# Shaping a nanobody against an Acaryochloris conserved domain protein

The target was a small conserved domain protein from the cyanobacterium Acaryochloris, and the sequence used may be only one domain of it. The binder was a nanobody, a single antibody domain with three variable loops (CDR1, CDR2 and CDR3) on a framework.

Target: MAENGVQDRVKLVFSDILDIDLQTISDDLGPDNCDSWDSMNNLRLITALEEEFSISFSMEEISSMVDISRVFELIESKS

Starting nanobody: EVQLVESGGGLVRAGGSLRLSCAASLRTFSFSTAIMGWFRQDPGKEREFVAAIIVKLGLTSYPDSVKGRFTISKDNARNAVYLQMNNLKPEDTAVYYCAVDLRSSSSRRLKEYWGQGTQVTVSS

Predicted starting complex, target first:
């Protein structure tokens, strides 16, 4: 149940923070292919994800967030 | 409902240092989830990101152009952030703006606030 919804919830956070259409979010979304995923919005994503899932990221985990699929993996491992 | 007051700008010789301050007048208790940051702008150009901090975590971010020279820090007691700028270069001359984003998981409360800016001039 939570696993089925994790990716959808992550995509909603990304859509809101990056101001992009939910339907356009692919599993390879990353800073290299998304102009709105800049340094400032990266911090906004981190804060929003911690709030959404009631988790804390380490600095190492944050540095590893090179695309949305890595974010899925991190959150699933911490839930 | 958030006011930002920048200070500490001025004229300094290349190689010198300045410390900018930004005090936030907050009426909410969500400061701990805030992201605060510094941006700079030359006339006729877009604002450039300089530094940011997630207040709760102390997590900072910098572009390569200032990494190792600039440090953002916070003072929770004063609801303030600081930008320590070392080894200043003429290219760092700009108006520096403080910004705060009052982050919450609720989209209804996401608001970005900007200060009036403080001039930093680095002479050669």
């Amino acid at each position: 149940m939570a696993e089925n919804g994790v990716q959808d919830r992550v995509k909603l956070v990304f859509s809101d923070i990056l101001d992009i259409d939910l339907q356009t979010i692919s599993d390879d979304l990353g800073p290299d292919n998304c102009d709105s995923w800049d340094s400032m919005n990266n911090l906004r994503l981190i804060t929003a994800l911690e709030e959404e899932f009631s988790i804390s990221f380490s600095m190492e985990e944050i540095s590893s967030m090179v695309d949305i699929s890595r974010v899925f993996e991190l959150i699933e491992s911490k839930s | 409902e958030v006011q930002l007051v920048e200070s500490g700008g001025g004229l300094v010789r290349a190689g010198g240092s300045l410390r900018l301050s930004c005090a936030a007048s907050l009426r909410t208790f969500s400061f701990s989830t805030a992201i605060m940051g510094w941006f700079r702008q030359d006339p006729g150009k877009e604002r450039e990101f300089v530094a940011a901090i997630i207040v709760k975590l102390g997590l900072t971010s910098y572009p390569d152009s200032v990494k190792g020279r600039f440090t953002i820090s916070k003072d929770n007691a004063r609801n303030a952030v600081y930008l320590q700028m070392n080894n200043l270069k003429p290219e760092d001359t700009a108006v520096y703006y403080c910004a705060v984003d009052l982050r919450s998981s609720s989209s209804r409360r996401l608001k970005e606030y900007w200060g009036q800016g403080t001039q930093v001039t680095v002479s050669s």

Residues are numbered sequentially along each chain, without an antibody numbering scheme. The site was mostly helical. It included the target's nonpolar M40, L43, I46, M59 and I62, its basic R44, and its acidic D16, E50, E51 and E52. At the start, the binder's I35, I54, L59 and S61 gathered around target L43, while its D101 and E112 formed salt bridges with target R44.

Every structure and binding outcome here was computed, and none was measured. Each step made one or more substitutions in the best design so far and was compared with it.

## CDR2 and CDR3 along the central helix

Step 1 made A52->I in CDR2, which was predicted to be detrimental to binding. The alanine had only grazed target M40 and L43, and with isoleucine no reliable model of the complex emerged. A light contact need not mean spare room, and the larger, branched side chain probably crowded this spot. The alanine stayed.

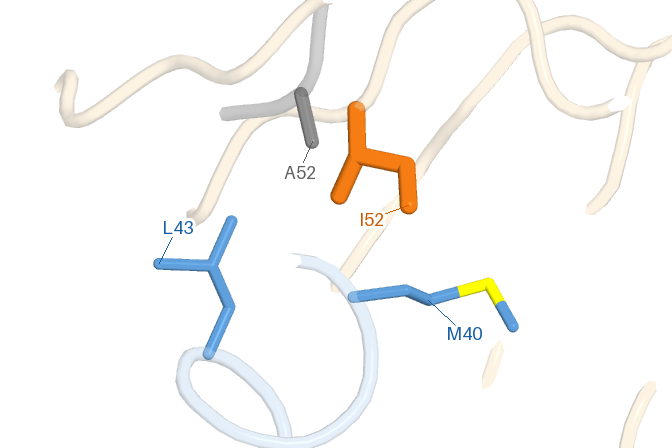
A52->I beside target M40 and L43, with the old side chain in gray, the new one in orange and the target's residues in blue. Throughout, dashed lines are the polar contacts of just the one model drawn; some don't hold up in repeat predictions, and the text doesn't count them.

Step 2 combined A52->M, L57->W and S61->Y in CDR2 with S107->L in CDR3, and the variant showed reduced predicted binding. Beforehand, L57 had brushed target I46 and E50, S61 had rested on target L43, and S107 had made no lasting contact. The variant could not be placed with confidence and was dropped. Enlarging three CDR2 residues may have overfilled the interface, although no single substitution could be blamed.

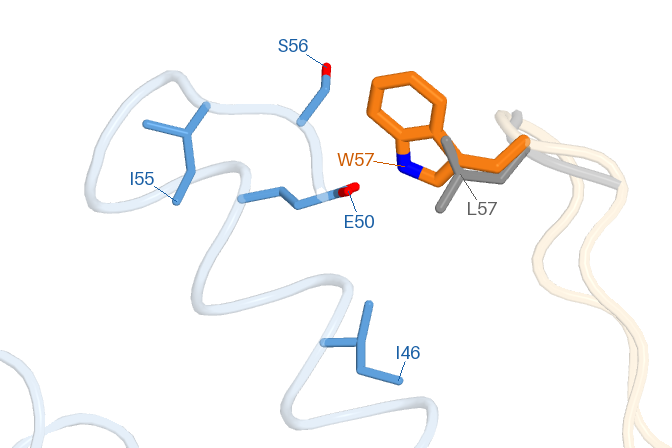
L57->W near target I46, E50, I55 and S56, with the variant laid onto the earlier design's pose.

In step 3, the binder bearing R103->I in CDR3 was expected to bind about as well as the best design so far. The arginine had lain loosely against target I17, T47 and A48, whereas isoleucine packed against T47, A48 and E51. Target M40 gained contact with the binder's F49 and A52 but lost it with I35. The position evidently accepted a nonpolar side chain without a net gain, and the substitution was not kept.

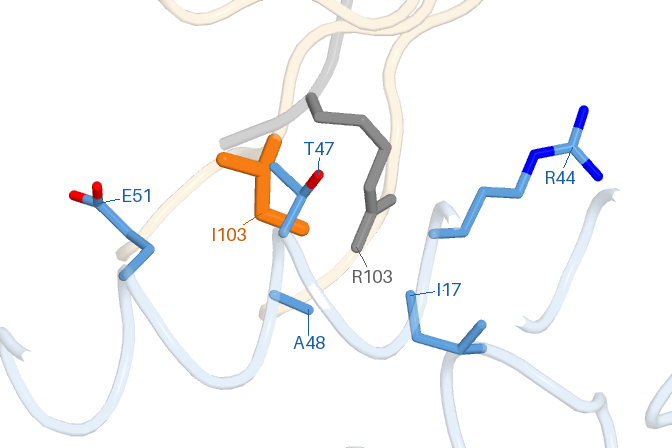
R103->I among target I17, R44, T47, A48 and E51.

## The charged residues and their neighbours

Step 4 applied K56->R in CDR2 and S107->R in CDR3, and predicted binding was enhanced. Neither original residue had held a steady contact. R56 now formed a salt bridge with target E50 and a hydrogen bond to the backbone of target F57, while R107 paired with target E52. The binder's L57 also settled onto target M59.

Arginine's long side chain ends in a flat, charged group with several hydrogen bond donors, which plausibly let R56 engage a carboxylate and a backbone together. The gain could not be divided between the two substitutions, and both were carried forward.

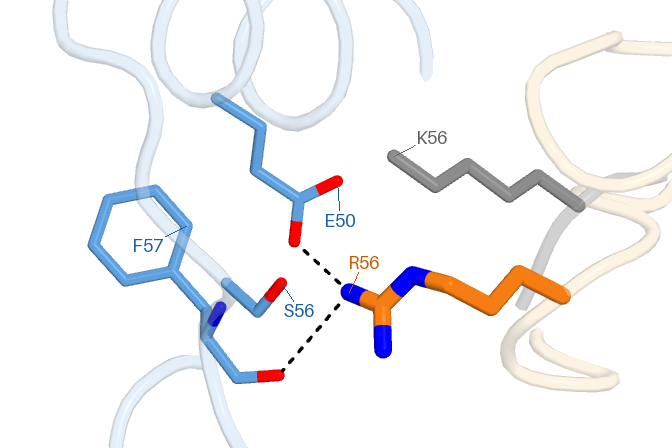
K56->R beside target E50, S56 and F57.

Step 5 paired R56->S with S61->L, giving a design predicted to bind far more loosely. Besides the links made by R56, the changes removed the hydroxyl of S61, a residue that had hydrogen bonded to target S39 and the backbone of M40 while packing on S39 and L43. No dependable complex was obtained. Serine was probably too short to replace the arginine, and leucine offered no side-chain hydrogen bond, so either could have contributed. Both were rejected.

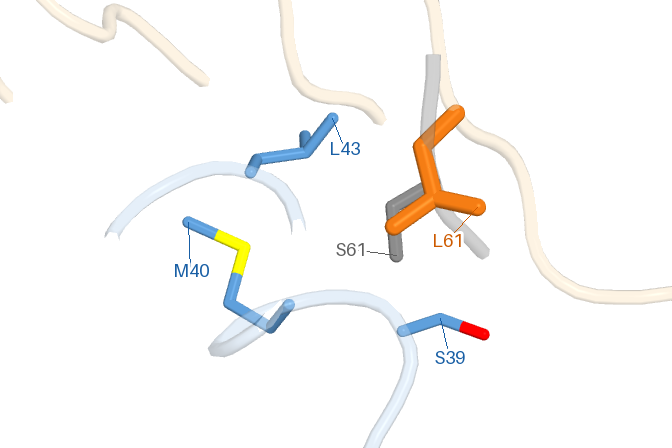
S61->L next to target S39, M40 and L43.

In step 6, the D101->I variant in CDR3 had a stronger modelled interaction with the target. Aspartate had formed a salt bridge with target R44, whereas isoleucine only skimmed M40 and R44. Elsewhere, the binder's framework residue F39 came to pack on target M40, and R103 bridged to target E50 and packed on E51, although S61 lost its bond to the M40 backbone.

A salt bridge must repay the cost of stripping water from its charges, and beside a methionine this one may not have done so. The benefit may also have come from the neighbouring rearrangements. I101 was carried forward.

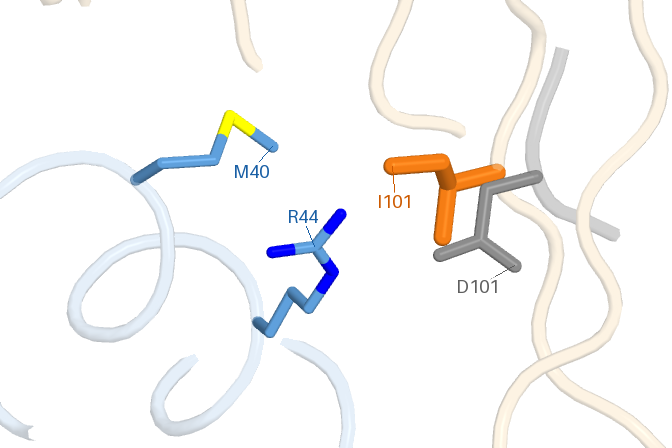
D101->I beside target M40 and R44.

Step 7 made I54->F, R56->D, R103->I and R107->N, a set predicted to be highly detrimental to binding. I54 had packed on target L43 and I46, and the three arginines had formed salt bridges with target E50 or E52. The variant had no trustworthy placement and was discarded. Removing three positive charges and adding a negative one probably suited this acidic edge poorly, though the larger phenylalanine could also have interfered.

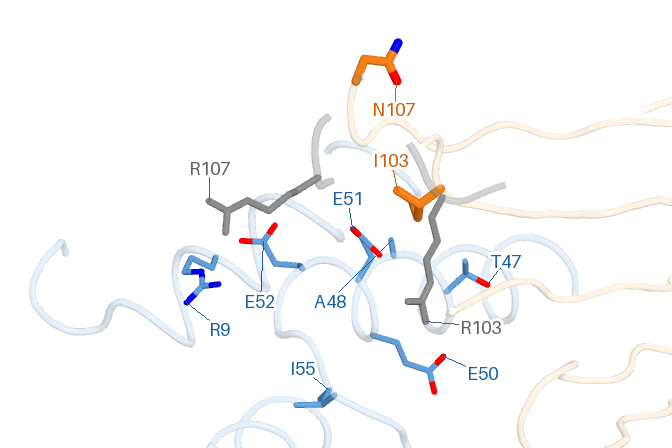
R103->I and R107->N near target R9, T47, A48, E50, E51, E52 and I55.

The step 8 variant, with R56->L, I101->T, R108->E and L110->V, showed greatly reduced predicted binding. In CDR3, R108 had lain along target L12, V13 and D16 and formed a salt bridge with D16, while L110 had packed against target I17, R44, T47 and A48. No convincing complex remained. Likely causes included placing a glutamate near D16, shortening L110 and losing R56, but these could not be separated from each other or from the threonine. None was kept.

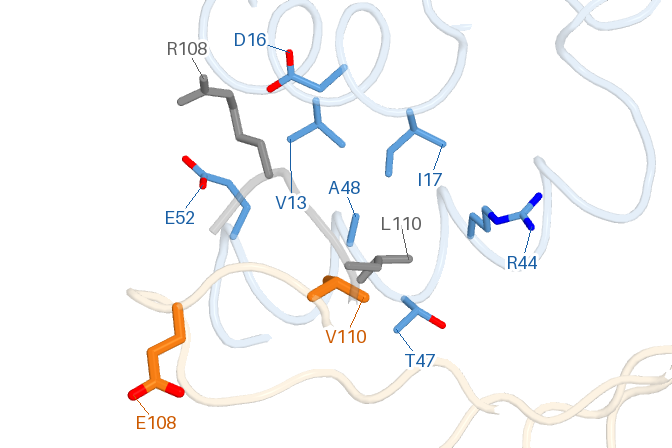
R108->E and L110->V near target V13, D16, I17, R44, T47, A48 and E52, with the variant laid onto the earlier design's pose.

## The nonpolar centre and its rim

In step 9, the binder bearing I35->W in CDR1 was expected to bind far worse than the best design so far. Isoleucine had packed on target L43 and T47, in the middle of the site. With tryptophan the complex could not be modelled reliably, which suggested that the space did not admit a large, rigid ring system. I35 stayed.

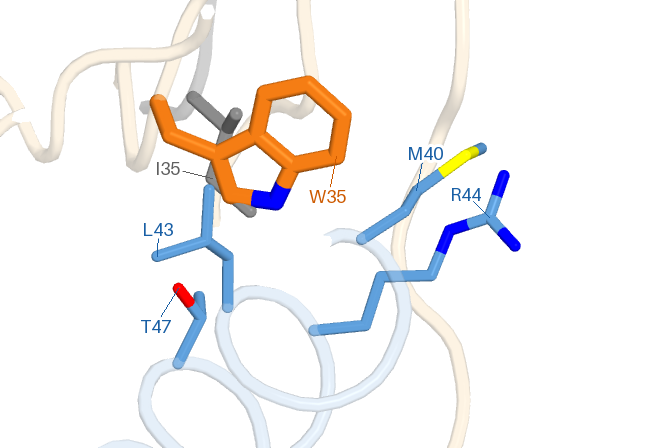
I35->W facing target M40, L43, R44 and T47.

Step 10 applied I54->F, R56->H, L57->S and R108->K, and predicted binding fell sharply. All four original residues had engaged the target, including L57 against target M59, and the variant gave no credible arrangement. Serine offered little nonpolar surface, and lysine kept the charge of R108 without its shape. The individual costs remained unknown, and the set was dropped.

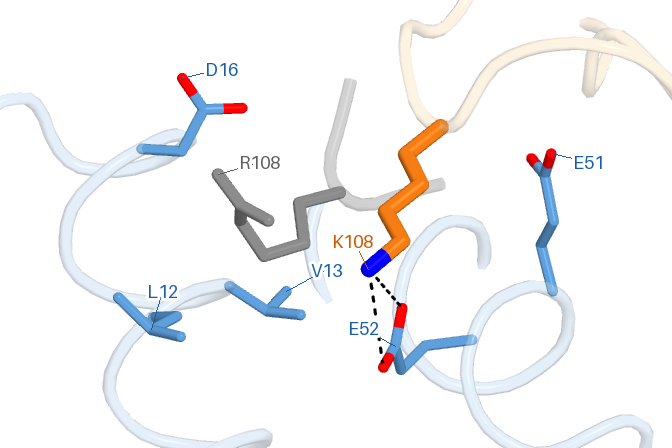
R108->K near target L12, V13, D16, E51 and E52.

Step 11 made A52->I in the current design, where it was predicted to loosen binding greatly. The alanine now packed on target M40, and isoleucine again left the complex without a reliable placement. The same direction of change in two backgrounds supported the inference that this position had room for only a small side chain. A52 was retained.

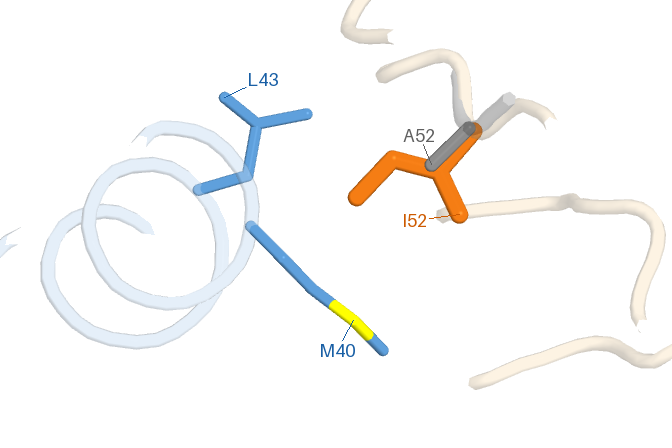
A52->I against target M40 and L43.

In step 12, the variant with I54->H, R56->K, I101->W and L110->Y had a much weaker modelled interaction. Three aliphatic residues facing the target's central helix, from M40 to A48, had become aromatic, and R56 had reverted to lysine. No well-defined complex resulted, and the variant was rejected. Crowding was a reasonable explanation, though it could not be assigned to any one ring.

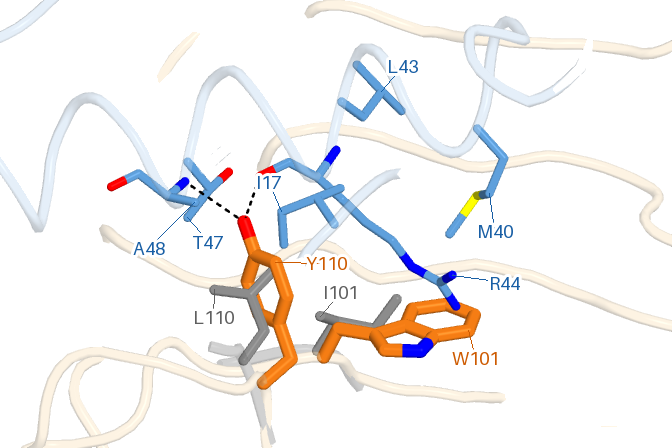
L110->Y and I101->W near target I17, M40, L43, R44, T47 and A48.

Step 13 combined R56->K and R107->H, which were predicted to be strongly detrimental to binding. Lysine kept the salt bridge with target E50 but lacked the hydrogen bond to the F57 backbone. Histidine only grazed target E52, with which R107 had paired. The binder's R108 switched its salt bridge from target D16 to E52, R103 lost its bridge to target E50, and L57 left target M59. Keeping a charge at position 56 was thus not enough to hold this network together when position 107 also changed. Both arginines stayed.

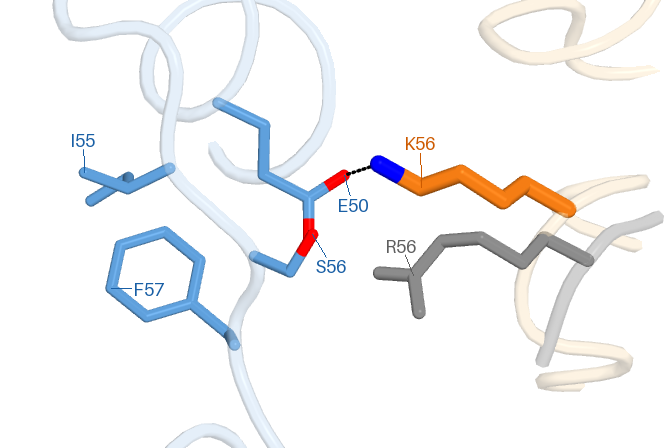
R56->K beside target E50, I55, S56 and F57.

The step 14 variant, I35->V, showed greatly reduced predicted binding. Valine, one carbon smaller, still packed on target L43 but no longer reached T47. Despite some new packing elsewhere, the binder's A52 lost its contact with target M40, L59 its contact with target L43, and S61 its hydrogen bond to target S39. Together with the tryptophan result, this suggested a narrow size requirement, with isoleucine helping to seat the neighbouring residues. It was retained.

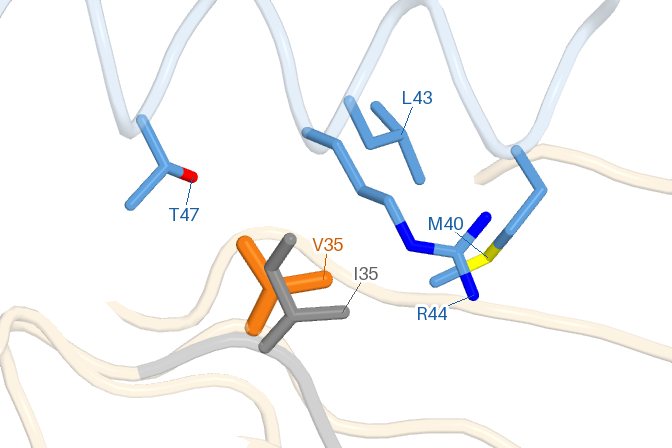
I35->V facing target M40, L43, R44 and T47.

## The acidic edge and the adjoining loops

In step 15, the binder bearing R56->H was expected to bind worse than the best design so far. Histidine made a hydrogen bond to target E50, but the salt bridge and the bond to the F57 backbone disappeared, and the binder's L57 again left target M59. This step isolated position 56 and showed that arginine itself contributed to the prediction, probably because the shorter, largely uncharged histidine could not serve both partners. R56 stayed.

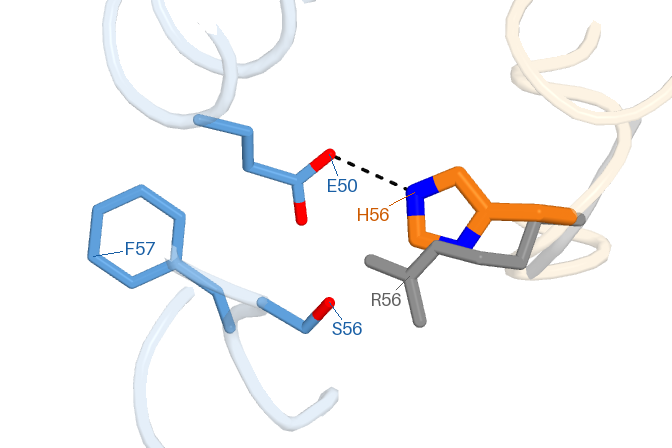
R56->H beside target E50, S56 and F57.

Step 16 applied R109->Y and L110->M in CDR3, and predicted binding was reduced. R109 had only brushed target D16, while Y109 hydrogen bonded to it through the binder's backbone. Methionine kept the leucine's packing on target I17 and R44 but not on T47 and A48. The salt bridges from R108 to target D16 and from R103 to target E50 were also lost. The new hydrogen bond apparently did not compensate, and neither substitution was kept.

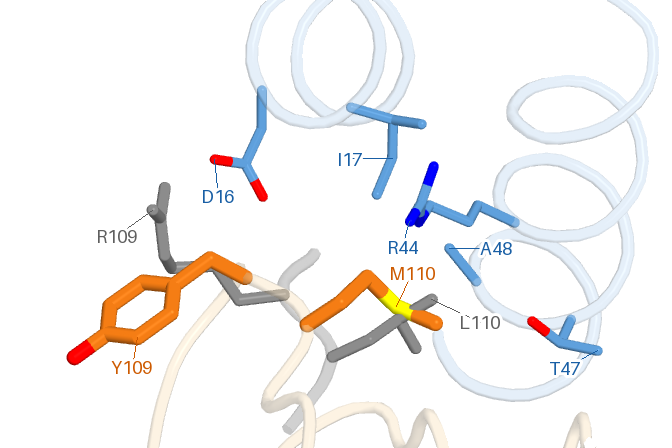
L110->M and R109->Y near target D16, I17, R44, T47 and A48.

Step 17 made R103->P, which was predicted to tighten binding. Arginine had bridged to target E50 and packed on E51, whereas proline packed on T47 and E51 with no salt bridge. Isoleucine had offered similar packing without a gain in step 3, albeit in an earlier background, so nonpolar contact alone seemed an incomplete explanation. Proline restricts the backbone and may have steadied CDR3 in a suitable shape. P103 was carried forward.

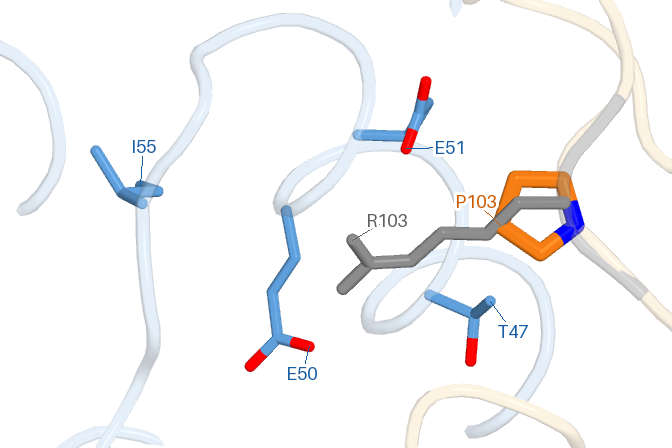
R103->P near target T47, E50, E51 and I55.

In step 18, the variant with F29->Y in CDR1, I54->L and V55->I in CDR2, and L102->V in CDR3 had a stronger modelled interaction. Binder positions 29, 55 and 102 made no lasting target contact before or after. L54 touched target L43, I46 and T47 only lightly, where I54 had packed on L43 and I46, and the binder's L110 gained packing on T47. These contacts did not readily explain the improvement, and no single substitution could be credited. All four were kept.

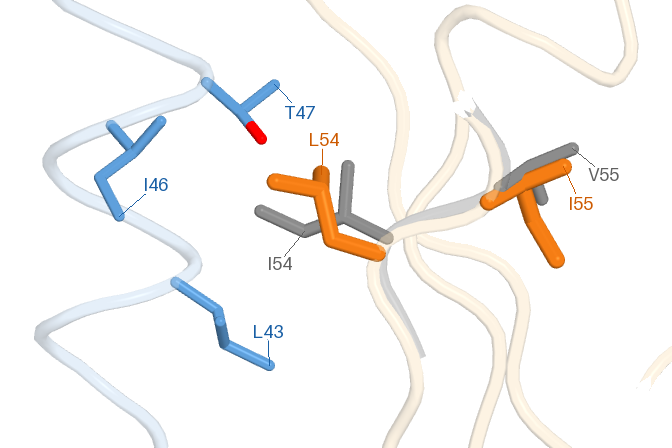
I54->L and V55->I near target L43, I46 and T47.

## The resulting design

The best design overall came from step 18 and carried F29->Y, I54->L, V55->I, K56->R, D101->I, L102->V, R103->P and S107->R. It was predicted to bind far better than the starting nanobody, and its interface was modelled with confidence.

Final nanobody: EVQLVESGGGLVRAGGSLRLSCAASLRTYSFSTAIMGWFRQDPGKEREFVAAILIRLGLTSYPDSVKGRFTISKDNARNAVYLQMNNLKPEDTAVYYCAVIVPSSSRRRLKEYWGQGTQVTVSS

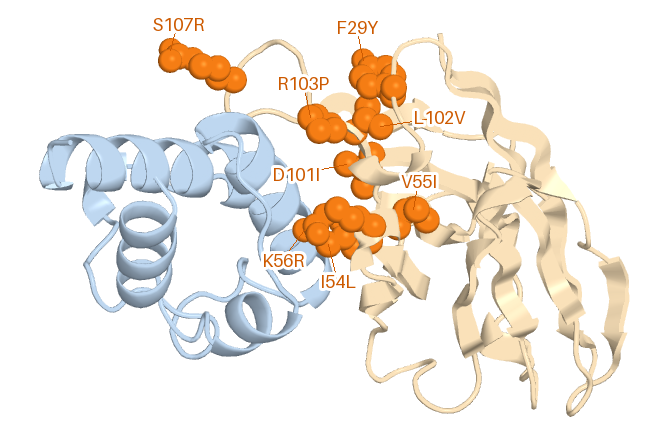
The whole final complex, with the target in pale blue, the binder in pale orange and the side chains that differ from the start as orange spheres.

## What the target wanted from a binder

At the centre, the predictions favored closely fitted nonpolar side chains. The binder's I35 lay on target L43 and R44, its F39, F49 and A52 on target M40, and its L57 and L59 on target M59, with L59 also reaching L43 and I62. The small, polar S61 bonded to target S39, and L110 covered target I17, R44, T47 and A48. Isoleucine was preferred to aspartate at position 101, and proline to arginine at 103.

Around the rim, the predictions favored complementary charges, above all R56 reaching target E50 and the F57 backbone. The binder's R108 paired with target D16 and its E112 with target R44. R107 arrived with a gain but was never tested alone and was not among the final design's main contacts.

The clearest changes to avoid were enlarging A52, making I35 larger or smaller, and replacing R56. Added aromatic bulk against the central helix and acidic residues facing the target's carboxylates also fared poorly in the predictions, although mostly within combined substitutions.